# Fitting a nanobody to the loops and helices of an AlpA protein

An arginine stands out on this surface, offering a positive charge and a long stalk that other side chains can lie against. Beyond it runs a loop rich in hydrophobic residues, and the site also takes in the start of the chain and a later helix. The target is an AlpA family phage regulatory protein from Dyella monticola, possibly one domain of it.

Target sequence: MTLPVYVRAADIYTNRKANKIGLLPISRSTWWEWVSAGKAPKPIKLSSRVTAWRTAEVLAFAESQSGVGA

Starting nanobody: QVQLVESGGGSVQAGGSLRLSCVASGDIDRILIRGWFRQAPGKEREGVAALLLALRIPYYADSVKGRFTVSLDNAKNTVYLQMNSLKPEDTALYYCAARNGFRRSFLSEEKYNYWGQGTQVTVSA

The predicted pose of the binder on its target:
Amino acid sequence: MTLPVYVRAADIYTNRKANKIGLLPISRSTWWEWVSAGKAPKPIKLSSRVTAWRTAEVLAFAESQSGVGA
Amino acid sequence: QVQLVESGGGSVQAGGSLRLSCVASGDIDRILIRGWFRQAPGKEREGVAALLLALRIPYYADSVKGRFTVSLDNAKNTVYLQMNSLKPEDTALYYCAARNGFRRSFLSEEKYNYWGQGTQVTVSA
């Protein structure tokens, strides 16, 4: 099994209008609120225009929020 | 409170193909992995394939790699199992299942919270 090293915000939040389930069942705005409040994994700048998160950190974070999936 | 409904089962001769469908409804936003399991007569139920929905990353049992493909249609909330080059050993009751956790073993049936009723696949020699 090979997972990407990094994921972008669009892979993390859920977009109900697009019928796209992300790694977390939260909206785009909630994800960015959590990031800005320091409650989510810290973003990594892959370049001046590319922000990402380490996949392993997002998955660990998702399990800590789920309670069921841990 | 997620409902899963399988369809597409049937009888085929060895070497043939079938496509199974699994439609999900209800509170699906927390469903992160959709899987397929099967149970042949007299055997334990085993994992066949799984899909991490957010990243579209599939995982397969060794016995089906290269022959089966799992895919997702977001618009229909439907996961498919395309089964090619079918063998008599593939004869089983096939279940779709869903889970909201991320453990590395995507084929561990005890991690799955929601299950369909099953659809029969019969492969004759």

All structures and changes in binding described here come from computation, not from experiment. Residues are numbered sequentially along each chain, without an antibody numbering scheme. Each round makes replacements in the working design, the best binder so far, and is judged against it.

At the outset, the binder's CDR1 loop meets the target's R16, L23 and P25. CDR2 covers target residues from M1 to D11, along with G22 and L23, while CDR3 reaches the helix bearing L59 and E63.

## CDR2 near the start of the target, CDR3 on the helix

Round 1, L55I + Y59F + F102M, is predicted to be harmful. In the starting design, the binder's L55 rests on the target's P4, V7 and D11, its Y59 on M1, and its F102 on L59 and E63. The replacements are all hydrophobic, yet the variant has no reliable pose. Shape may matter as much as greasiness, though no single replacement can be blamed.

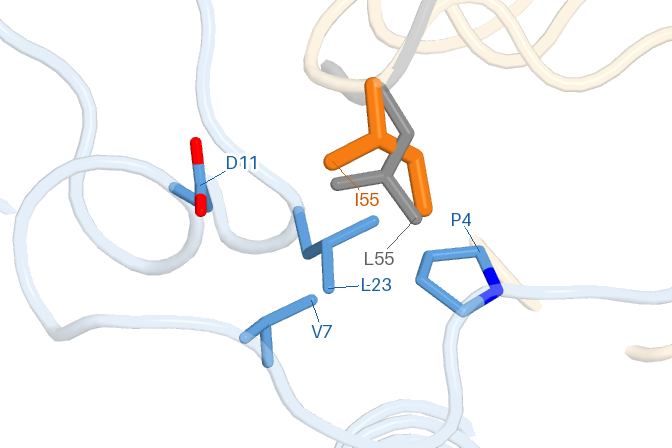
L55I beside the target's P4, V7, D11 and L23, with the old side chain in gray, the new one in orange and target residues in blue. These views use one predicted model apiece and draw its polar contacts as dashes; the discussion ignores those that don't recur across predictions.

In round 2, G101T + F102E is predicted to be very harmful. The binder's G101 only grazes the target's G69, while F102 supplies real packing. No trustworthy complex emerges, but a glutamate would plausibly sit poorly against the target's oily L59 and negative E63.

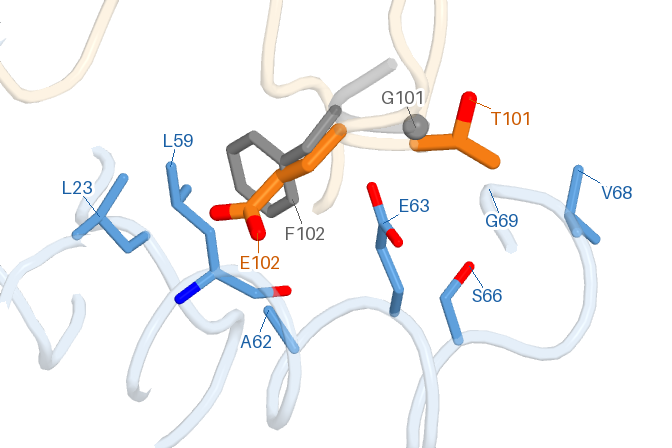
G101T + F102E laid onto the earlier pose, near the target's L59, E63 and G69.

Round 3 tries L55I + F102S, also predicted to be very harmful. Isoleucine branches closer to the backbone than leucine, and serine offers little to replace the ring lying on the target's L59. Both patches may suffer, although the variant cannot be placed with confidence.

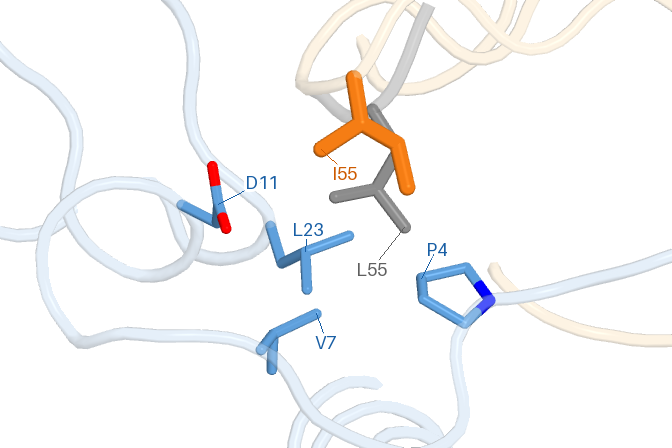
L55I laid onto the earlier pose, with the target's P4, V7, D11 and L23.

The prediction for round 4, I28P + L55Y + F106M, is harmful. The binder's I28 brushes the target's I21 and its F106 lies on M1, but the new contacts are uncertain. Proline constrains a backbone, and tyrosine may fit poorly where leucine meets the target's P4 and V7. The starting sequence remains the working design.

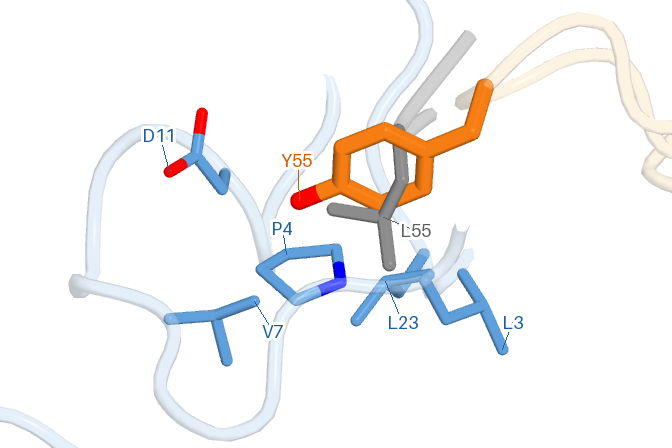
L55Y among the target's L3, P4, V7, D11 and L23.

## Around the target's R16 and E63

Round 5 brings D29E + G101R, which is predicted to be helpful. The binder's longer E29 keeps the salt bridge that aspartate makes with the target's R16 and also reaches T14. Its R101 packs against the target's E63 and forms a salt bridge there, while its F102 gives up packing on that residue. Added reach and matched charges are plausible explanations, and both replacements enter the working design.

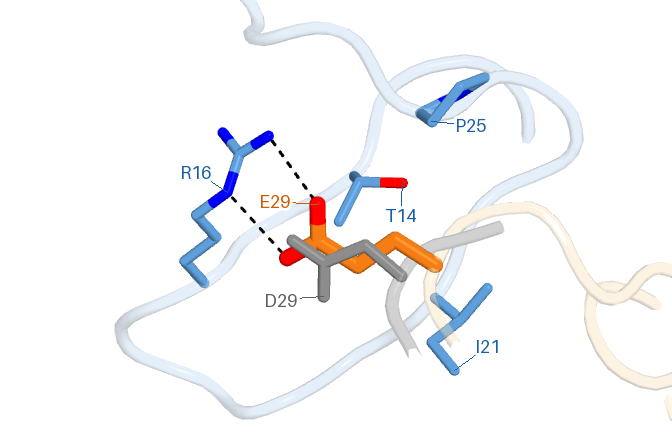
D29E with the target's T14, R16, I21 and P25.

I28V + F102H, in round 6, is predicted to be very harmful. In the working design, the binder's I28 leans on the target's I21, and its F102 covers L3 and L59, with a backbone hydrogen bond to E63. The variant's pose is unreliable. Histidine keeps a ring, but perhaps too polar a ring for those leucines.

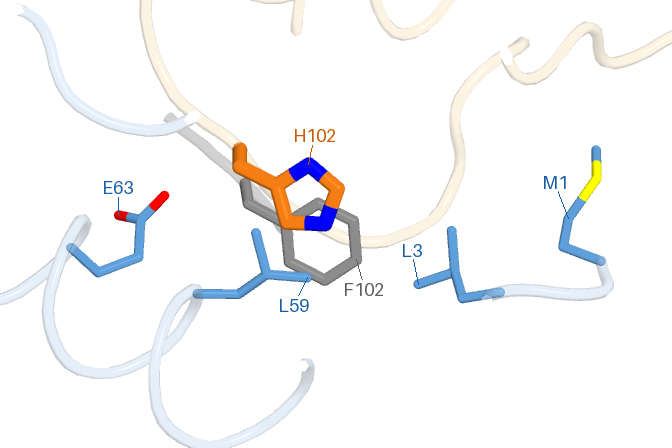
F102H near the target's M1, L3, L59 and E63.

Round 7 tests P58H alone, and it is predicted to be harmful. Both side chains merely skim the target's M1, so the local contact explains little. Elsewhere, the binder's I28 loses its packing on the target's I21, and its R101 loses the salt bridge to E63. Proline may help hold CDR2 in a shape that positions the whole binder.

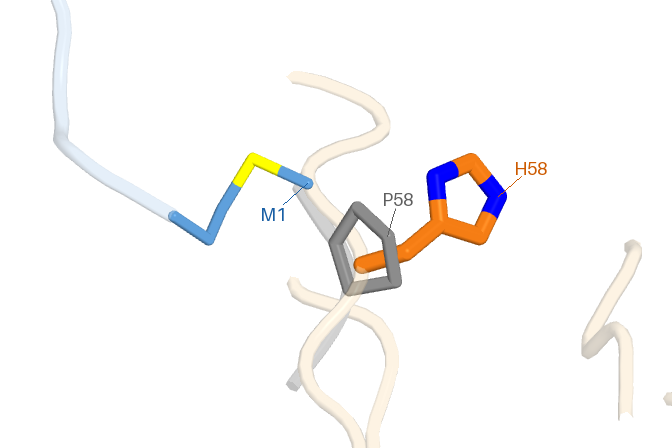
P58H next to the target's M1.

## Across the three binding loops

For round 8, I28Q + L55W + R101P is predicted to be very harmful, and no dependable pose is found. Proline cannot reproduce the binder's R101 salt bridge to the target's E63. Glutamine is a polar partner for the target's I21, and tryptophan may crowd P4 and V7.

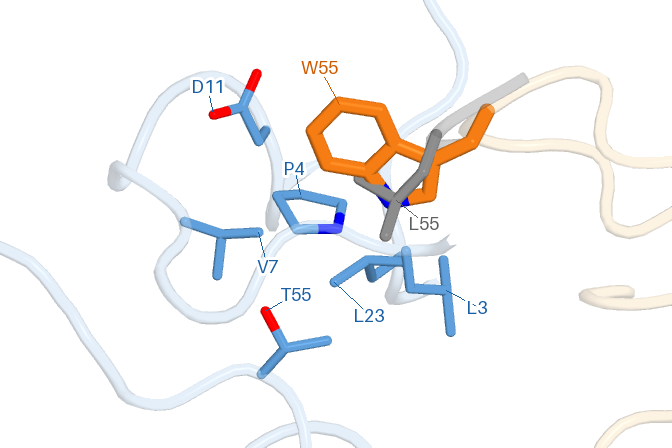
L55W with the target's P4, V7, D11 and neighbouring residues.

Round 9, I28F + L55R + R103Y, is likewise predicted to be very harmful. Beforehand, the binder's I28 packs on the target's I21 and its R103 has only glancing contact with E63. Arginine at 55 could in principle pair with the target's D11, but would bring charge beside the nonpolar P4 and V7. The modelling gives no credible pose to settle the matter.

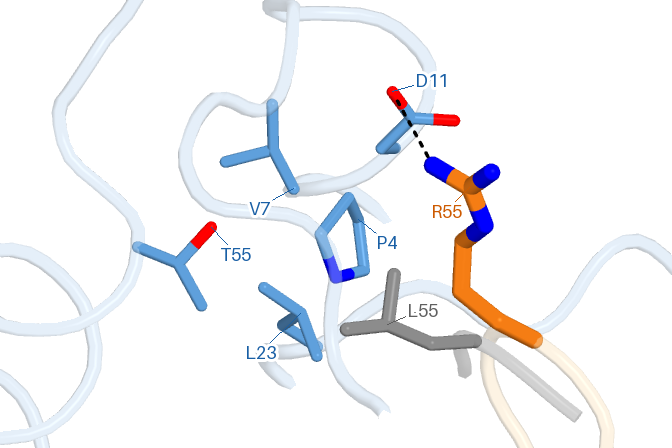
L55R near the target's P4, V7, D11, L23 and T55.

A very harmful result is predicted for round 10, I31Y + R101Y + F106L. The binder's I31 hardly meets the target's I21, whereas R101 pairs with E63 and F106 rests on M1. With the new arrangement uncertain, losing the positive charge and shrinking the side chain at 106 are only candidate causes.

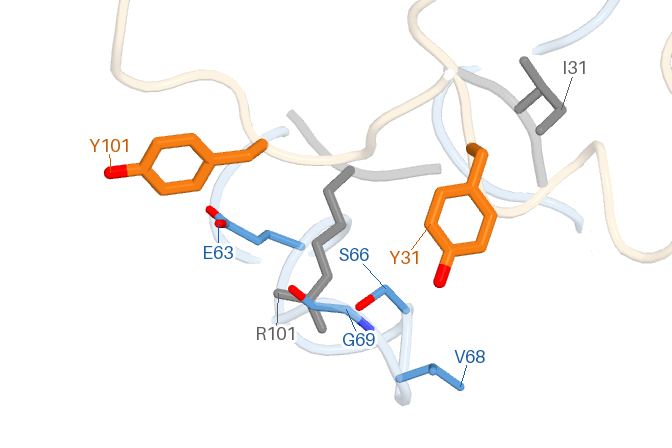
R101Y + I31Y, shown with the target's E63, S66, V68 and G69.

Round 11 combines I28M + L32M + R101E and is predicted to be very harmful. Flexible methionines replace the binder residues that pack on the target's I21 and L23, and the salt-bridge partner of the target's E63 turns negative. Repulsion is a reasonable suspect, though the complex is too uncertain to show it. None of these variants displaces the round 5 design.

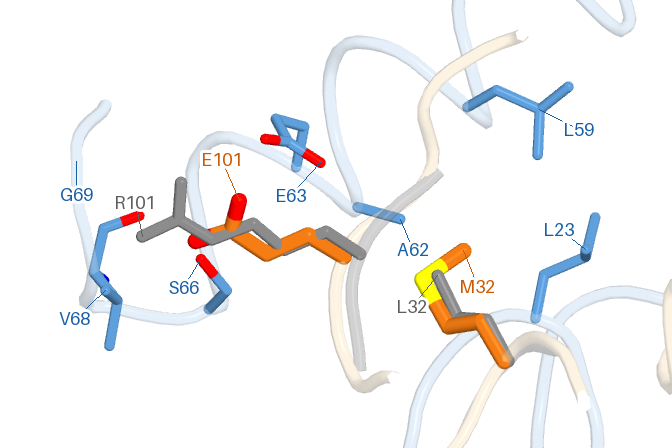
R101E + L32M laid onto the earlier pose, with the target's L23, E63 and nearby residues.

## CDR1 along the target's T14 to I21

In round 12, the single replacement E29Y is predicted to be helpful. The binder gives up its E29 salt bridge with the target's R16, but tyrosine still packs on T14 and R16, extends to I21 and makes a hydrogen bond to N19. A broad ring with a polar tip seems to suit this mixed surface better than a negative charge does. Y29 joins the working design.

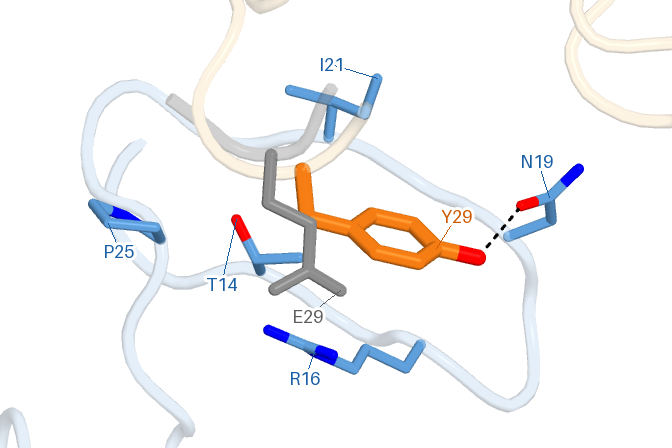
E29Y with the target's T14, R16, N19, I21 and P25.

Y29S + F102H is predicted to be very harmful in round 13, and yields no convincing pose. Serine keeps a hydroxyl but is too short to span the target's T14, R16 and I21 as tyrosine does. Histidine again makes the binder more polar opposite the target's L59, so either replacement could be responsible.

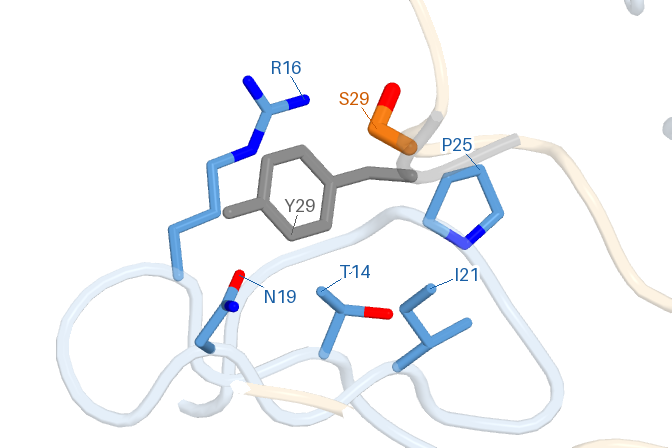
Y29S laid onto the earlier pose, near the target's T14, R16, N19 and I21.

## The hydrophobic contacts of CDR2 and CDR3

Round 14, I28M + L55M, is predicted to be harmful. Binder position 28 stays at the fringe of the target's I21. At 55, methionine retains the target's P4 and D11 but trades V7 for L23. Leucine's forked end may fill this spot better, a reading consistent with the other variants at 55, though none changes that position alone.

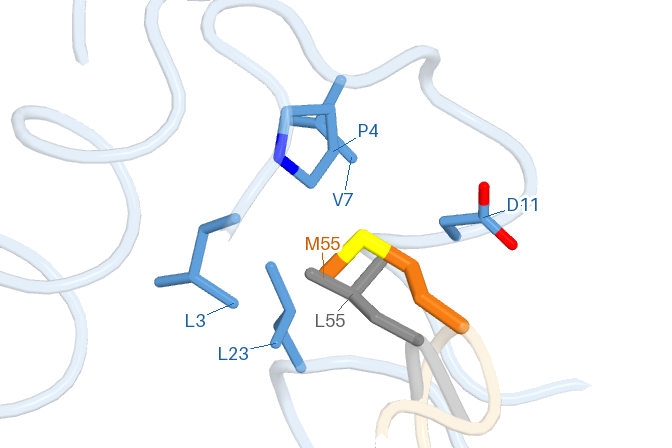
M55, from L55M, among the target's L3, P4, V7, D11 and L23.

With I31Q + F102N, round 15 is predicted to be very harmful. Binder position 31 remains marginal to the target's I21. Asparagine at 102 finds a hydrogen bond to the backbone of the target's L23, but the packing on L59 and backbone bond to E63 disappear. The binder's Y29 and N77 also lose their hydrogen bonds to the target's N19. The new polar contact apparently cannot make up for these losses.

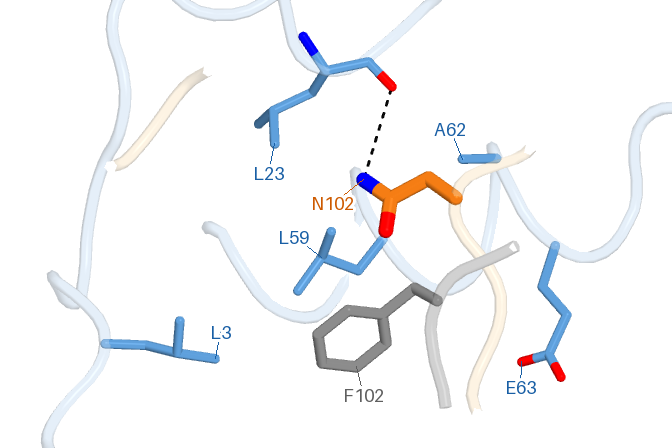
F102N with the target's L3, L23, L59, A62 and E63.

Round 16 pairs F102S + R103K, for a change predicted to be very harmful. Serine keeps the backbone bond to the target's E63 and hydrogen bonds to the backbone of L59 instead of packing on it. The binder's R103 has a salt bridge to E63 in the working design, whereas lysine offers packing and a backbone hydrogen bond. Losing hydrophobic cover, the charge pair or both could explain the result, and the round 12 design stays.

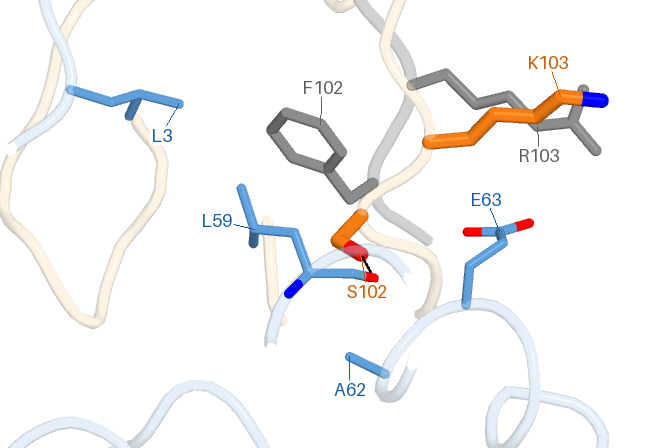
F102S + R103K beside the target's L3, L59, A62 and E63.

I57V + E109P, in round 17, is predicted to be helpful. The binder's smaller V57 keeps the contact with the target's L3 and adds M1. Position 109 has no lasting target contact before or after, so any benefit from proline would be indirect, perhaps through stiffening CDR3. Their contributions cannot be separated, and both are carried forward.

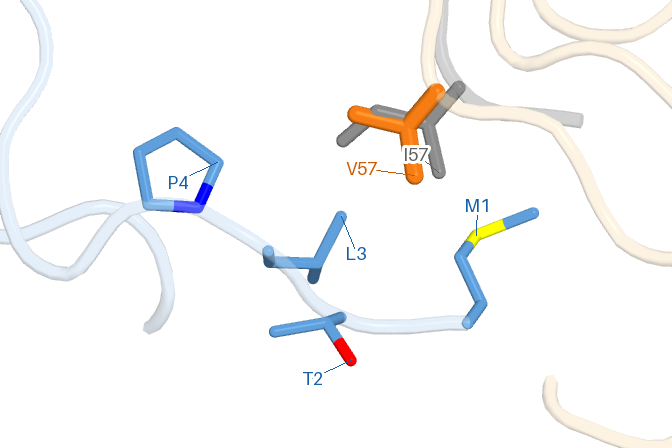
I57V with the target's M1, T2, L3 and P4.

Round 18 introduces R99M + F102I + F106Y and is predicted to be helpful. Binder position 99 makes no steady target contact in either form. Where F102 covers the target's L3 and L59, isoleucine packs on A62, and Y106 leaves M1 to graze L59.

The interface also shifts elsewhere. The binder's D27 gains a salt bridge with the target's R16, its Y29 packs on N19 and its L32 on P25. Meanwhile its R30 loses P25, its V57 loses M1 and its N77 loses the hydrogen bond to N19. The gain may come from this overall reseating, and all three replacements enter the working design.

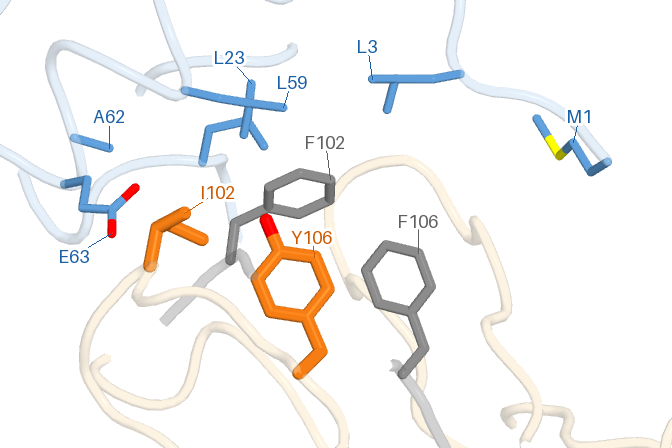
F102I + F106Y near the target's M1, L3, L59, A62 and E63.

## The edges of CDR1 and CDR2

Round 19, Y29N + Y59F, is predicted to be very harmful. The binder's F59 packs on the target's L3, which Y59 only brushes. Asparagine at 29, however, scarcely reaches the target's N19 and I21, losing tyrosine's packing and hydrogen bond. The binder also loses the D27 salt bridge to R16, L32's contact with P25 and L53's with I21, while its R30 comes close to the like-charged R16. This suggests that Y29 helps seat its neighbours, although the replacement is not tested alone.

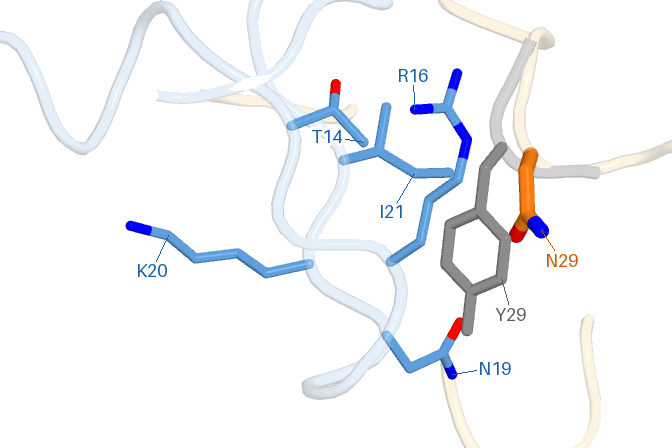
Y29N with the target's T14, R16, N19, K20 and I21.

## The whole interface

The round 18 design is the best overall, with a confidently modelled interface and far better predicted binding than the start. It carries D29Y + I57V + R99M + G101R + F102I + F106Y + E109P.

Final nanobody: QVQLVESGGGSVQAGGSLRLSCVASGDIYRILIRGWFRQAPGKEREGVAALLLALRVPYYADSVKGRFTVSLDNAKNTVYLQMNSLKPEDTALYYCAAMNRIRRSYLSPEKYNYWGQGTQVTVSA

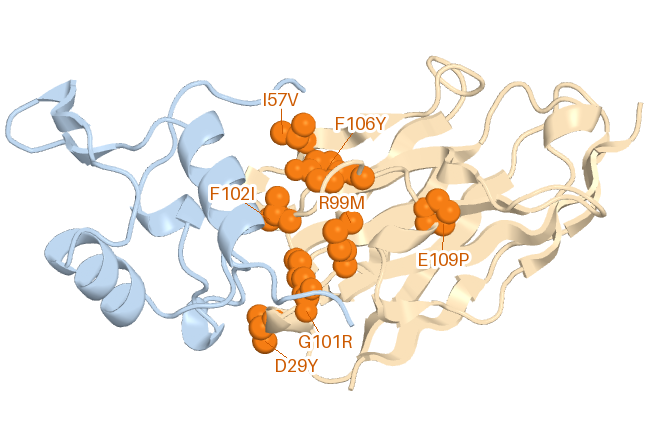
The final complex, with the target in pale blue, the binder in pale orange and side chains that differ from the start as orange spheres.

The predictions favor tyrosine at binder position 29, lying across the target's T14, R16, N19 and I21, with nearby D27 supplying the negative partner for R16. The binder's L32, L52, L53 and A54 give hydrophobic cover to the target's I21 to P25 loop, and framework N74 hydrogen bonds to the backbone of N19. Toward the start of the target, the favored binder residues are leucine at 55 on P4, V7, D11 and L23, valine at 57 on T2 and L3, and proline at 58 on M1.

Against the target's later helix, the predictions favor a hydrophobic residue at binder position 102, here isoleucine on A62. Arginine at 101 is retained, though its earlier salt bridge to the target's E63 is not among the final contacts.

They argue against short polar side chains at 29, polar or acidic ones at 102, histidine at 58 and replacing leucine at 55. Most of those warnings come from combined replacements, so the evidence is most direct for keeping Y29 and P58.